# An antibody Fv against an S1 RNA-binding domain

The target is an S1 RNA-binding domain-containing protein from Alphaproteobacteria.

Target sequence: MQGRDLGEGQVVHGRVVGIEKDIVIIDVGLKTEGRIAMREFGQGDGAVLPKVGDNVEVYLERVENALGEAVISRD

Starting Fv, with each chain numbered sequentially: VH: QVQLQQPGAELVKPGASVKLSCKASGYTYTNEFIHWVKQRPGHGLEWIGEIYTDSGTTNYNEKIQKKATLTADKSSSTAFMQLSSLTSEDSAVYYCARITFAGEEAVWGAGTTVTVSS VL: DILLTQSPAILSVSPGERVSFSCRASQSVYGFLHWYQQRTNGSPRLLIKYAKQSLSGIPSRFSGSGSGTDFTLSINSVESEDIANYYCQQAYGSVKTFGSGTKLEIK

A model of the two together, with the target as the first chain:
């Protein structure tokens, strides 16, 4: 199955399933979750920080890196 | 075949508590959000809350009086909602659901009818 | 909590007519809005996800549009089996909410 069929190079729907220190763990419907630094959701006053259960849009850069994890970002 | 199994009915007395079950079957248990929805006769759907079955993290509807406590047991693939201090206004059908996300199919239980009667 | 207002409360139409259901959010939910059908004595059935996305097994006469605060579910040619209540549901925040519902009557 090619990465484009799974949403590689596209904005996809994700769901926050965990927050560990400054890392937001996001399920994007793949076998593994992606991880995004919390700062990608905004910095400074007025930034809305994610909570477990939030639905977000994320860019899926790669379905699986060398560690088997989804590579996602908030661009 | 993916299913969420709920008991059909519960009869309880005012002031008592009841614990409703929602058993997942027909697939390998995975970590997921299980939602609970209340529907009084002749009324619409009211979201009660959700639980992430892995961590037990819960989110509740803040606009209604807190009656529900959500828990999950991964070993039995069962989510639970305990309703406390029941009154006649708590008589309703209570659904559990796995609401759609990404490519996953939405799955709703058949609902449990709770009747609060003296 | 994000309030979803559905209007009208009741729609009464003839078979074959086009009907539209309105859902308005008290603040932007972006595209995180779903539409459900609930027939008498049935569980809710997902019709449209993420405002506009069709689903396998749902008749093509159902479609969704909108983003932000204003959303529409449409049936382009109503059939008798479409008699039901219709609910929108926002999934933007960690706390979810349903709209008040619109009942569709045929005749």
């Amino acid at each position: 199955m090619q990465g484009r069929d799974l949403g590689e190079g596209q904005v996809v729907h994700g769901r926050v399933v965990g927050i560990e220190k400054d890392i937001v763990i996001i399920d994007v419907g793949l076998k593994t979750e992606g991880r995004i630094a919390m700062r990608e959701f905004g910095q400074g006053d007025g930034a809305v920080l994610p909570k477990v259960g939030d639905n977000v849009e994320v860019y899926l850069e790669r379905v699986e890196n060398a560690l088997g994890e989804a590579v996602i970002s908030r661009d | 075949q993916v299913q969420l199994q709920q008991p059909g009915a519960e009869l309880v007395k005012p002031g008592a508590s009841v614990k409703l079950s929602c058993k997942a079957s027909g697939y390998t248990y995975t970590n997921e959000f299980i939602h609970w929805v209340k529907q009084r006769p002749g009324h619409g759907l009211e979201w009660i809350g959700e639980i992430y079955t892995d961590s037990g993290t819960t989110n509740y509807n803040e606009k209604i009086q807190k009656k529900a406590t959500l828990t999950a047991d991964k070993s039995s693939s069962t989510a639970f909602m305990q309703l406390s201090s029941l009154t006649s206004e708590d008589s309703a059908v209570y659904y559990c659901a796995r609401i759609t996300f990404a490519g996953e199919e939405a799955v709703w239980g058949a609902g449990t009818t709770v009747t609060v009667s003296s | 909590d994000i309030l979803l207002t559905q209007s009208p409360a009741i729609l009464s139409v003839s078979p074959g007519e086009r009907v539209s259901f309105s859902c308005r959010a008290s603040q932007s939910v972006y595209g995180f809005l779903h539409w459900y059908q609930q027939r008498t004595n049935g569980s809710p059935r997902l019709l449209i996800k993420y405002a506009k996305q069709s689903l396998s097994g749902i008749p093509s006469r159902f479609s969704g549009s909108g983003s932000g605060t204003d959303f529409t579910l449409s049936i382009n040619s109503v059939e008798s089996e479409d008699i039901a209540n219709y609910y929108c549901q926002q999934a933007y925040g960690s706390v979810k909410t349903f709209g008040s519902g619109t009942k569709l009557e045929i005749k």

All structures and binding outcomes here are computed predictions, not measurements.

## CDR-H3 and the surrounding loops

Put simply, heavy p.Thr57Asp + p.Phe101Trp is predicted to leave the binder sticking about as tightly as before. Heavy position 57, in CDR-H2, touches target Val52 as either residue. In CDR-H3, Phe101 lies against target Gly14, Arg15, Asp27 and Val28, whereas the larger tryptophan rests on Arg15 and Asn55. New hydrogen bonds elsewhere, to target His13, Arg15 and Asn55, may offset the lost packing. The starting Fv remains the working design.

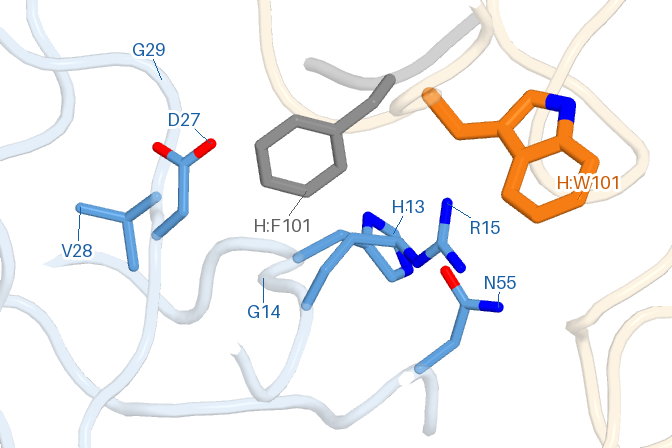
Heavy p.Phe101Trp near target Arg15, Asp27 and Asn55, with the old side chain gray, the new one orange and target residues blue. Here and below, any dashes link polar atoms that lie close in one sampled model; only those that persist from model to model count as bonds in the text.

Taken as a pair, heavy p.Tyr52Leu + light p.Lys96Ser appears to disfavor binding in the model. Heavy Tyr52 normally covers target Val17. Light Lys96, in CDR-L3, hydrogen-bonds to the backbone of target Gly53 but sits near the like-charged Arg15. The variant has no reliable pose, though any relief from repulsion seems insufficient to pay for the changes.

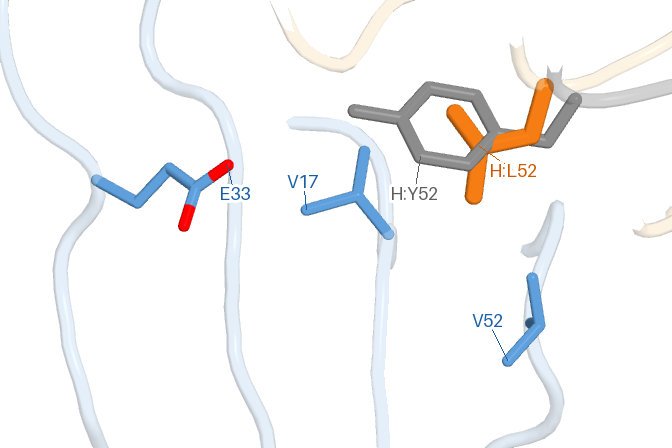
Heavy p.Tyr52Leu beside target Val17 and Val52.

Introduced into the working design, heavy p.Phe101Trp + p.Ala102Gln + light p.Ser94Ala produces a predicted loss in binding. Heavy Ala102 only grazes target Val28 and Gly29, while glutamine hydrogen-bonds to the His13 backbone. Light Ala94 keeps serine's packing on target Gly53 and backbone bond to Asp54. Trp101 gives up Gly14 and Val28, a possible cost.

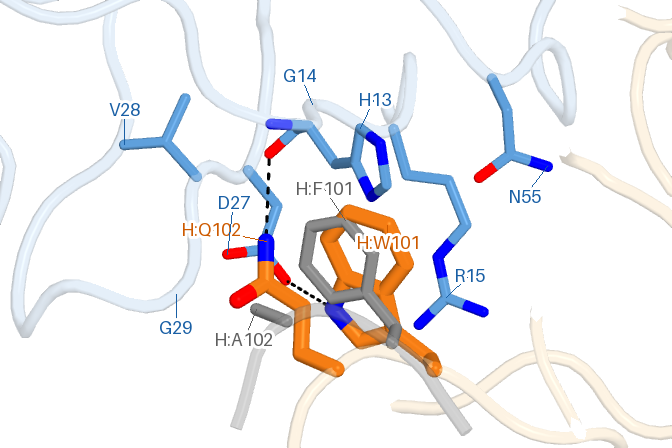
Heavy p.Phe101Trp + p.Ala102Gln near target His13, Arg15 and Asp27.

Heavy p.Phe101Ser + light p.Tyr50Phe is expected to make the binder stick less tightly. Light position 50, in CDR-L2, still leans on target His13 without its hydroxyl. Serine, however, only brushes target Asp27, so the missing ring at heavy 101 is the likelier cause.

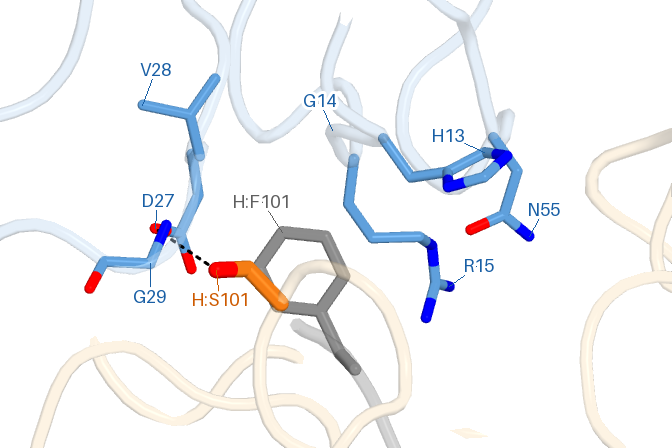
Heavy p.Phe101Ser near target Gly14, Arg15, Asp27 and Val28.

Taken together, heavy p.Phe101Trp + p.Ala102Gln + light p.Ala91Asp appears to weaken modelled binding. Tryptophan now keeps all of phenylalanine's partners, and glutamine bonds to the target His13 backbone. Light Asp91 retains alanine's backbone bond to target Asn55 and adds another hydrogen bond to it. These contacts do not explain the loss.

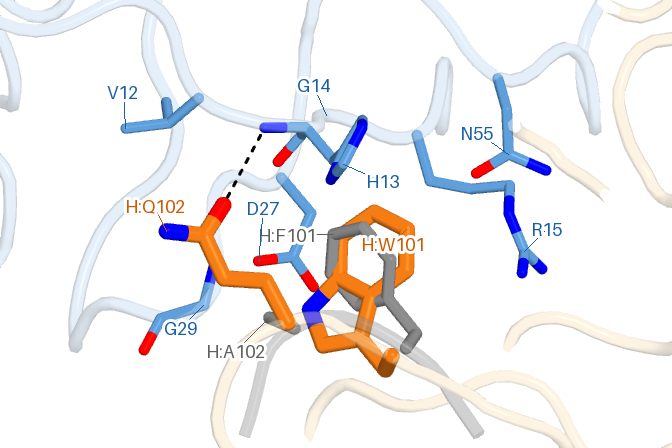
Heavy p.Phe101Trp + p.Ala102Gln beside target His13, Gly14, Arg15 and Asp27.

In the working design, heavy p.Thr57Ser + light p.Tyr50Arg + p.Ser94Arg lowers predicted binding. The original residues rest on target Val52, His13 and Gly53, respectively. Long, charged arginines may fit poorly here, but the variant's placement is too uncertain to tell.

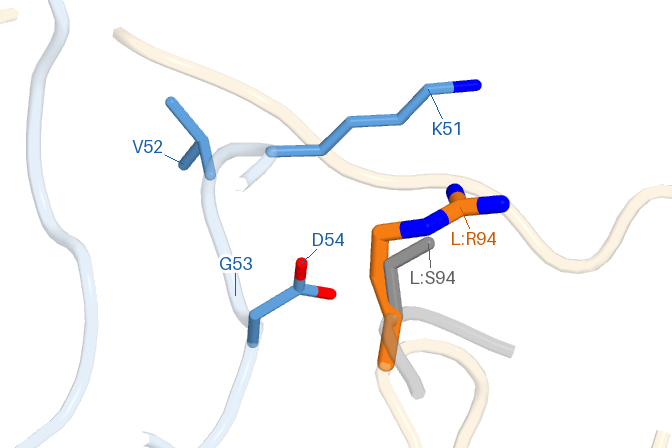
Light p.Ser94Arg near target Lys51, Gly53 and Asp54.

Put simply, heavy p.Phe101Trp + p.Ala102Leu is predicted to loosen the binder's hold. Tryptophan packs only against target Val28, and leucine, much like alanine, merely skims His13, Val28 and Gly29. The added bulk seems to cost packing on Arg15 and Asp27 for little return.

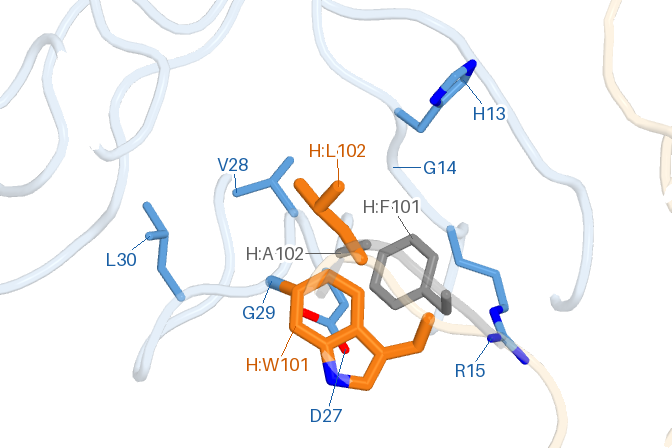
Heavy p.Phe101Trp + p.Ala102Leu near target Arg15, Val28 and Gly29.

## The Val17, Val52 and Gly53 patch

As a set, heavy p.Tyr52Arg + p.Thr57Glu + p.Phe101Met appears to disfavor computed binding strongly. Charges replace the residues covering target Val17 and Val52, and a flexible chain replaces the ring on Arg15. No dependable pose emerges. Valines offer charges no partner, although Asp57 was tolerated alongside Trp101, so charge alone may not be the explanation.

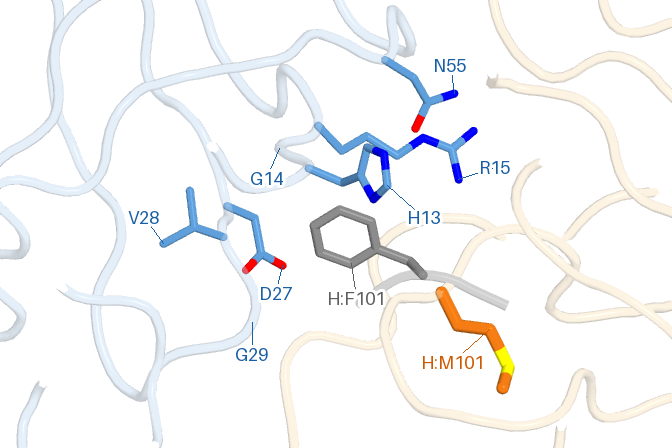
Heavy p.Phe101Met laid onto the earlier pose, near target Arg15, Asp27 and Val28.

Introduced into the working design, heavy p.Thr57Phe + p.Phe101His produces a predicted drop in binding. A bulky ring replaces the threonine on target Val52, and a smaller, more polar ring replaces the phenylalanine on Arg15 and Val28. The model cannot place this variant reliably, so either could be responsible.

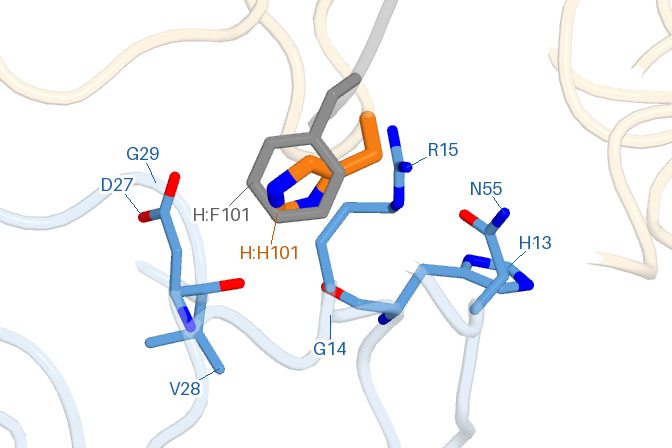
Heavy p.Phe101His near target Arg15, Asp27 and Val28.

Light p.Ala91Gln + p.Lys96Tyr is expected to make the binder stick far less tightly. These CDR-L3 positions originally hydrogen-bond to target Asn55 and Gly53, and their new contacts are unresolved. Removing the positive charge near target Arg15 again brings no net benefit, perhaps because lysine's bond to Gly53 matters more.

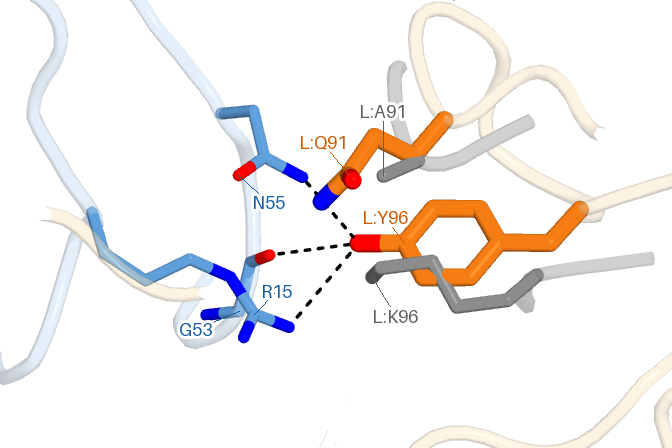
Light p.Lys96Tyr + p.Ala91Gln near target Arg15, Gly53 and Asn55.

Taken as a pair, heavy p.Phe33Tyr + p.Tyr52Leu appears very unfavorable for predicted binding. Phe33, in CDR-H1, nestles among target Arg15, Val17, Val52 and Gly53, and Tyr52 shares Val17 with it. No trustworthy pose results. The added hydroxyl may lack room, while leucine may cover Val17 less well than a ring.

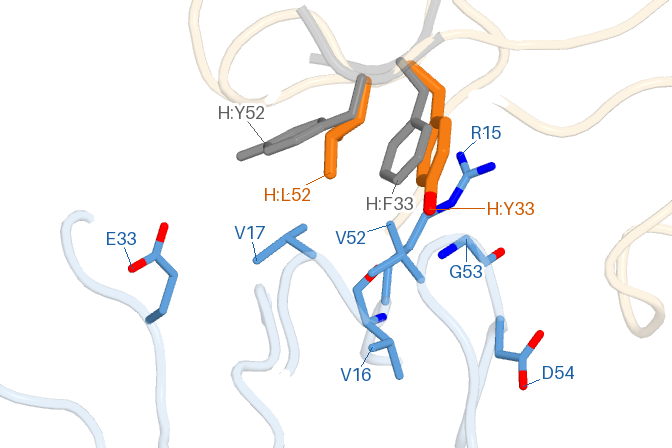
Heavy p.Phe33Tyr + p.Tyr52Leu laid onto the earlier pose, near target Arg15, Val17 and Val52.

In the working design, heavy p.Thr57Asp + p.Asn59Tyr produces a large computed loss in binding. Thr57 touches target Val52 and Asn59 hydrogen-bonds to its backbone, but the variant has no settled position. Since Asp57 was tolerated earlier, suspicion falls on exchanging the compact amide for a large ring.

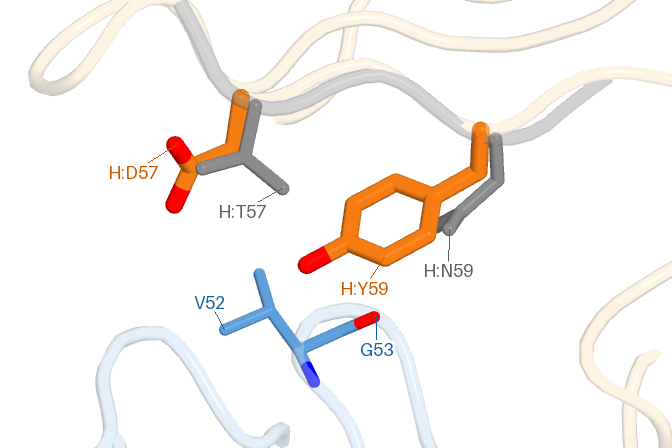
Heavy p.Asn59Tyr + p.Thr57Asp laid onto the earlier pose, beside target Val52 and Gly53.

## CDR-H3 and the light-chain edge

Put simply, heavy p.Thr100Pro + light p.Gly31Ser is predicted to make the binder stick more tightly. Light Gly31, in CDR-L1, has no lasting contact, whereas serine hydrogen-bonds to target His13 and Glu57. Heavy position 100 makes no consistent contact as either residue, but proline may stiffen CDR-H3, where Phe101 now also reaches target Gly29. Either change could contribute, and both carry forward as the working design.

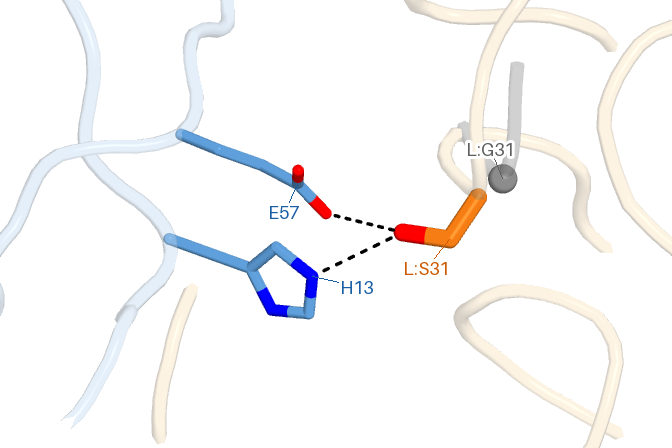
Light p.Gly31Ser beside target His13 and Glu57.

Taken together, heavy p.Glu32Asp + p.Phe101Trp + p.Ala102Gln appears to disfavor modelled binding. Glu32 hardly meets target Arg15, while aspartate forms a salt bridge with it. Heavy Glu104 loses its own bridge to Arg15, however, so this may be only an exchange. Glutamine bonds to the backbones of target His13 and Val28, and tryptophan loses Gly14.

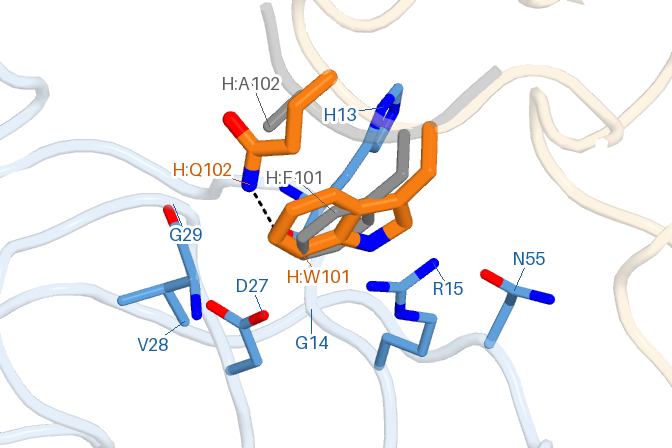
Heavy p.Phe101Trp + p.Ala102Gln near target His13, Gly14, Arg15 and Val28.

Introduced into the working design, light p.Ala91Gly + p.Ser94Phe produces a steep predicted loss in binding. The original residues bond through their backbones to target Asn55 and Asp54. No credible pose is found; glycine could loosen the loop, and phenylalanine could crowd its close approach to the target.

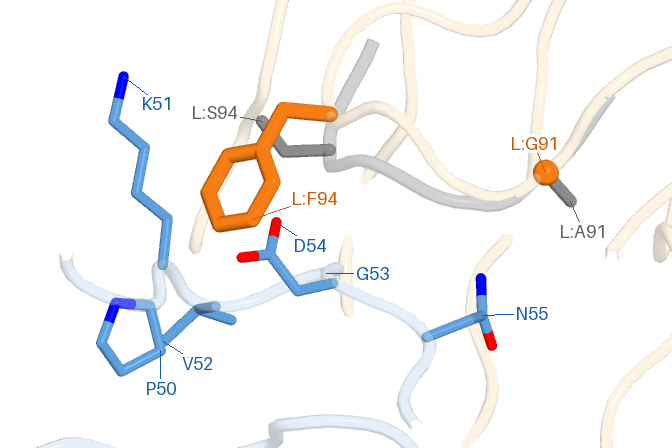
Light p.Ser94Phe + p.Ala91Gly laid onto the earlier pose, near target Gly53, Asp54 and Asn55.

Heavy p.Tyr52Phe + p.Phe101Arg is expected to make the binder hold much less tightly. Phe52 still covers target Val17. Arg101 forms a salt bridge with target Asp27, but phenylalanine's broad packing disappears, as does the bridge from heavy Glu104 to target Arg15. One charge pair seems a poor substitute for both.

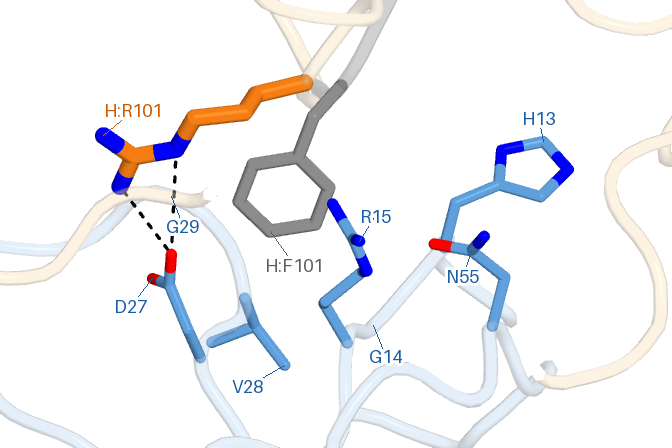
Heavy p.Phe101Arg near target Arg15 and Asp27.

As a group, heavy p.Asn59Gln + p.Phe101Val + light p.Tyr50Thr appears to disfavor computed binding sharply. The changes lengthen the amide that bonds to target Val52 and remove the rings lying on Arg15 and His13. Lost packing is a plausible cause, but the pose is too doubtful to confirm it.

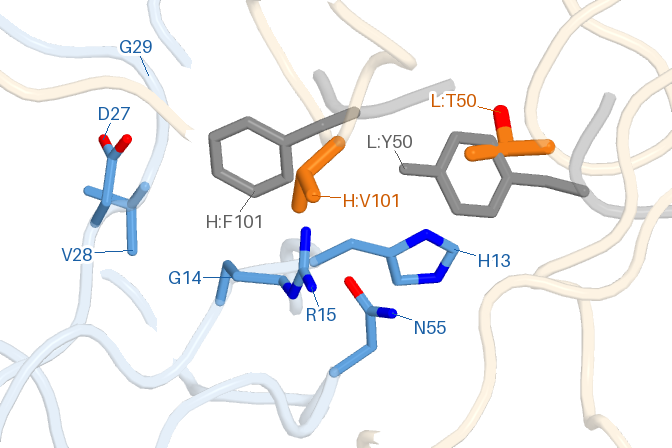
Heavy p.Phe101Val + light p.Tyr50Thr near target His13, Arg15 and Asp27.

Introduced into the working design, heavy p.Ala102Gln + light p.Tyr92Thr + p.Gly93Arg produces a predicted gain in binding. Where alanine only grazed the target, glutamine packs against His13 and bonds to the backbones of His13 and Val28. Light Thr92 keeps tyrosine's backbone-to-backbone bond with target Asn55. Light Gly93 scarcely touched target Gly53 and Asp54, while arginine lies along Asp54 and forms a salt bridge with it. Light Ser94 also regains its packing on Gly53.

Every earlier design with Gln102 also carried Trp101 and fared worse, so glutamine may suit Phe101 better, although no design isolates its effect. All three changes are kept.

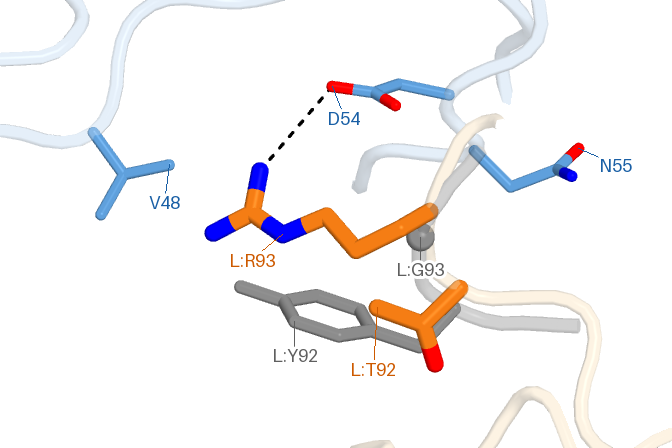
Light p.Gly93Arg + p.Tyr92Thr beside target Asp54 and Asn55.

## The whole interface

The best design carries heavy p.Thr100Pro + p.Ala102Gln and light p.Gly31Ser + p.Tyr92Thr + p.Gly93Arg. It is predicted to bind far better than the starting Fv, with moderate confidence in the modelled interface.

Final sequence: VH: QVQLQQPGAELVKPGASVKLSCKASGYTYTNEFIHWVKQRPGHGLEWIGEIYTDSGTTNYNEKIQKKATLTADKSSSTAFMQLSSLTSEDSAVYYCARIPFQGEEAVWGAGTTVTVSS VL: DILLTQSPAILSVSPGERVSFSCRASQSVYSFLHWYQQRTNGSPRLLIKYAKQSLSGIPSRFSGSGSGTDFTLSINSVESEDIANYYCQQATRSVKTFGSGTKLEIK

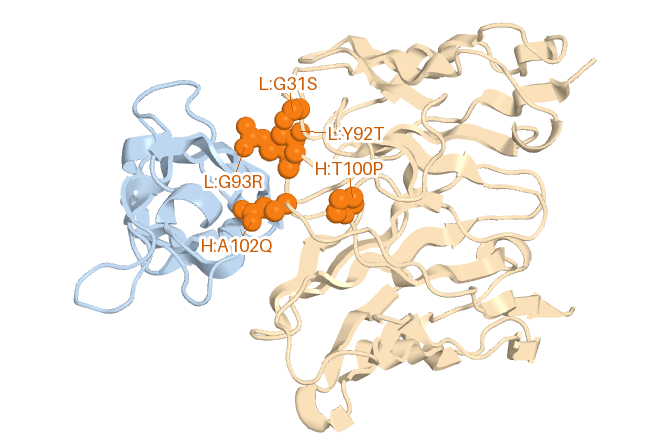
The final complex, with the target pale blue, the binder pale orange and side chains that differ from the start as orange spheres.

The predictions favor an aromatic core. Heavy Phe101 covers target Gly14, Arg15, Asp27 and Val28, heavy Phe33 and Tyr52 share Val17, and light Phe32 and Tyr50 meet His13. Because changes always came in groups, each position's preference is an inference.

Around that core, the models favor polar side chains that reach the target backbone: heavy Asn59 to Val52, heavy Gln102 to His13 and Val28, and light Lys96 to Gly53. CDR-L3 seems best with small residues at 91 and 94, its backbone bonded to target Asp54 and Asn55, and arginine at 93 facing Asp54. Heavy Pro100 and light Ser31 appear helpful as a pair.

The predictions argue against replacing the core rings with small or charged residues, adding bulk at heavy 59 or light 94, and removing light Lys96 just because it lies near Arg15. Even tryptophan at heavy 101 never belongs to an improved design, and extra hydrogen bonds or salt bridges do not by themselves ensure tighter predicted binding.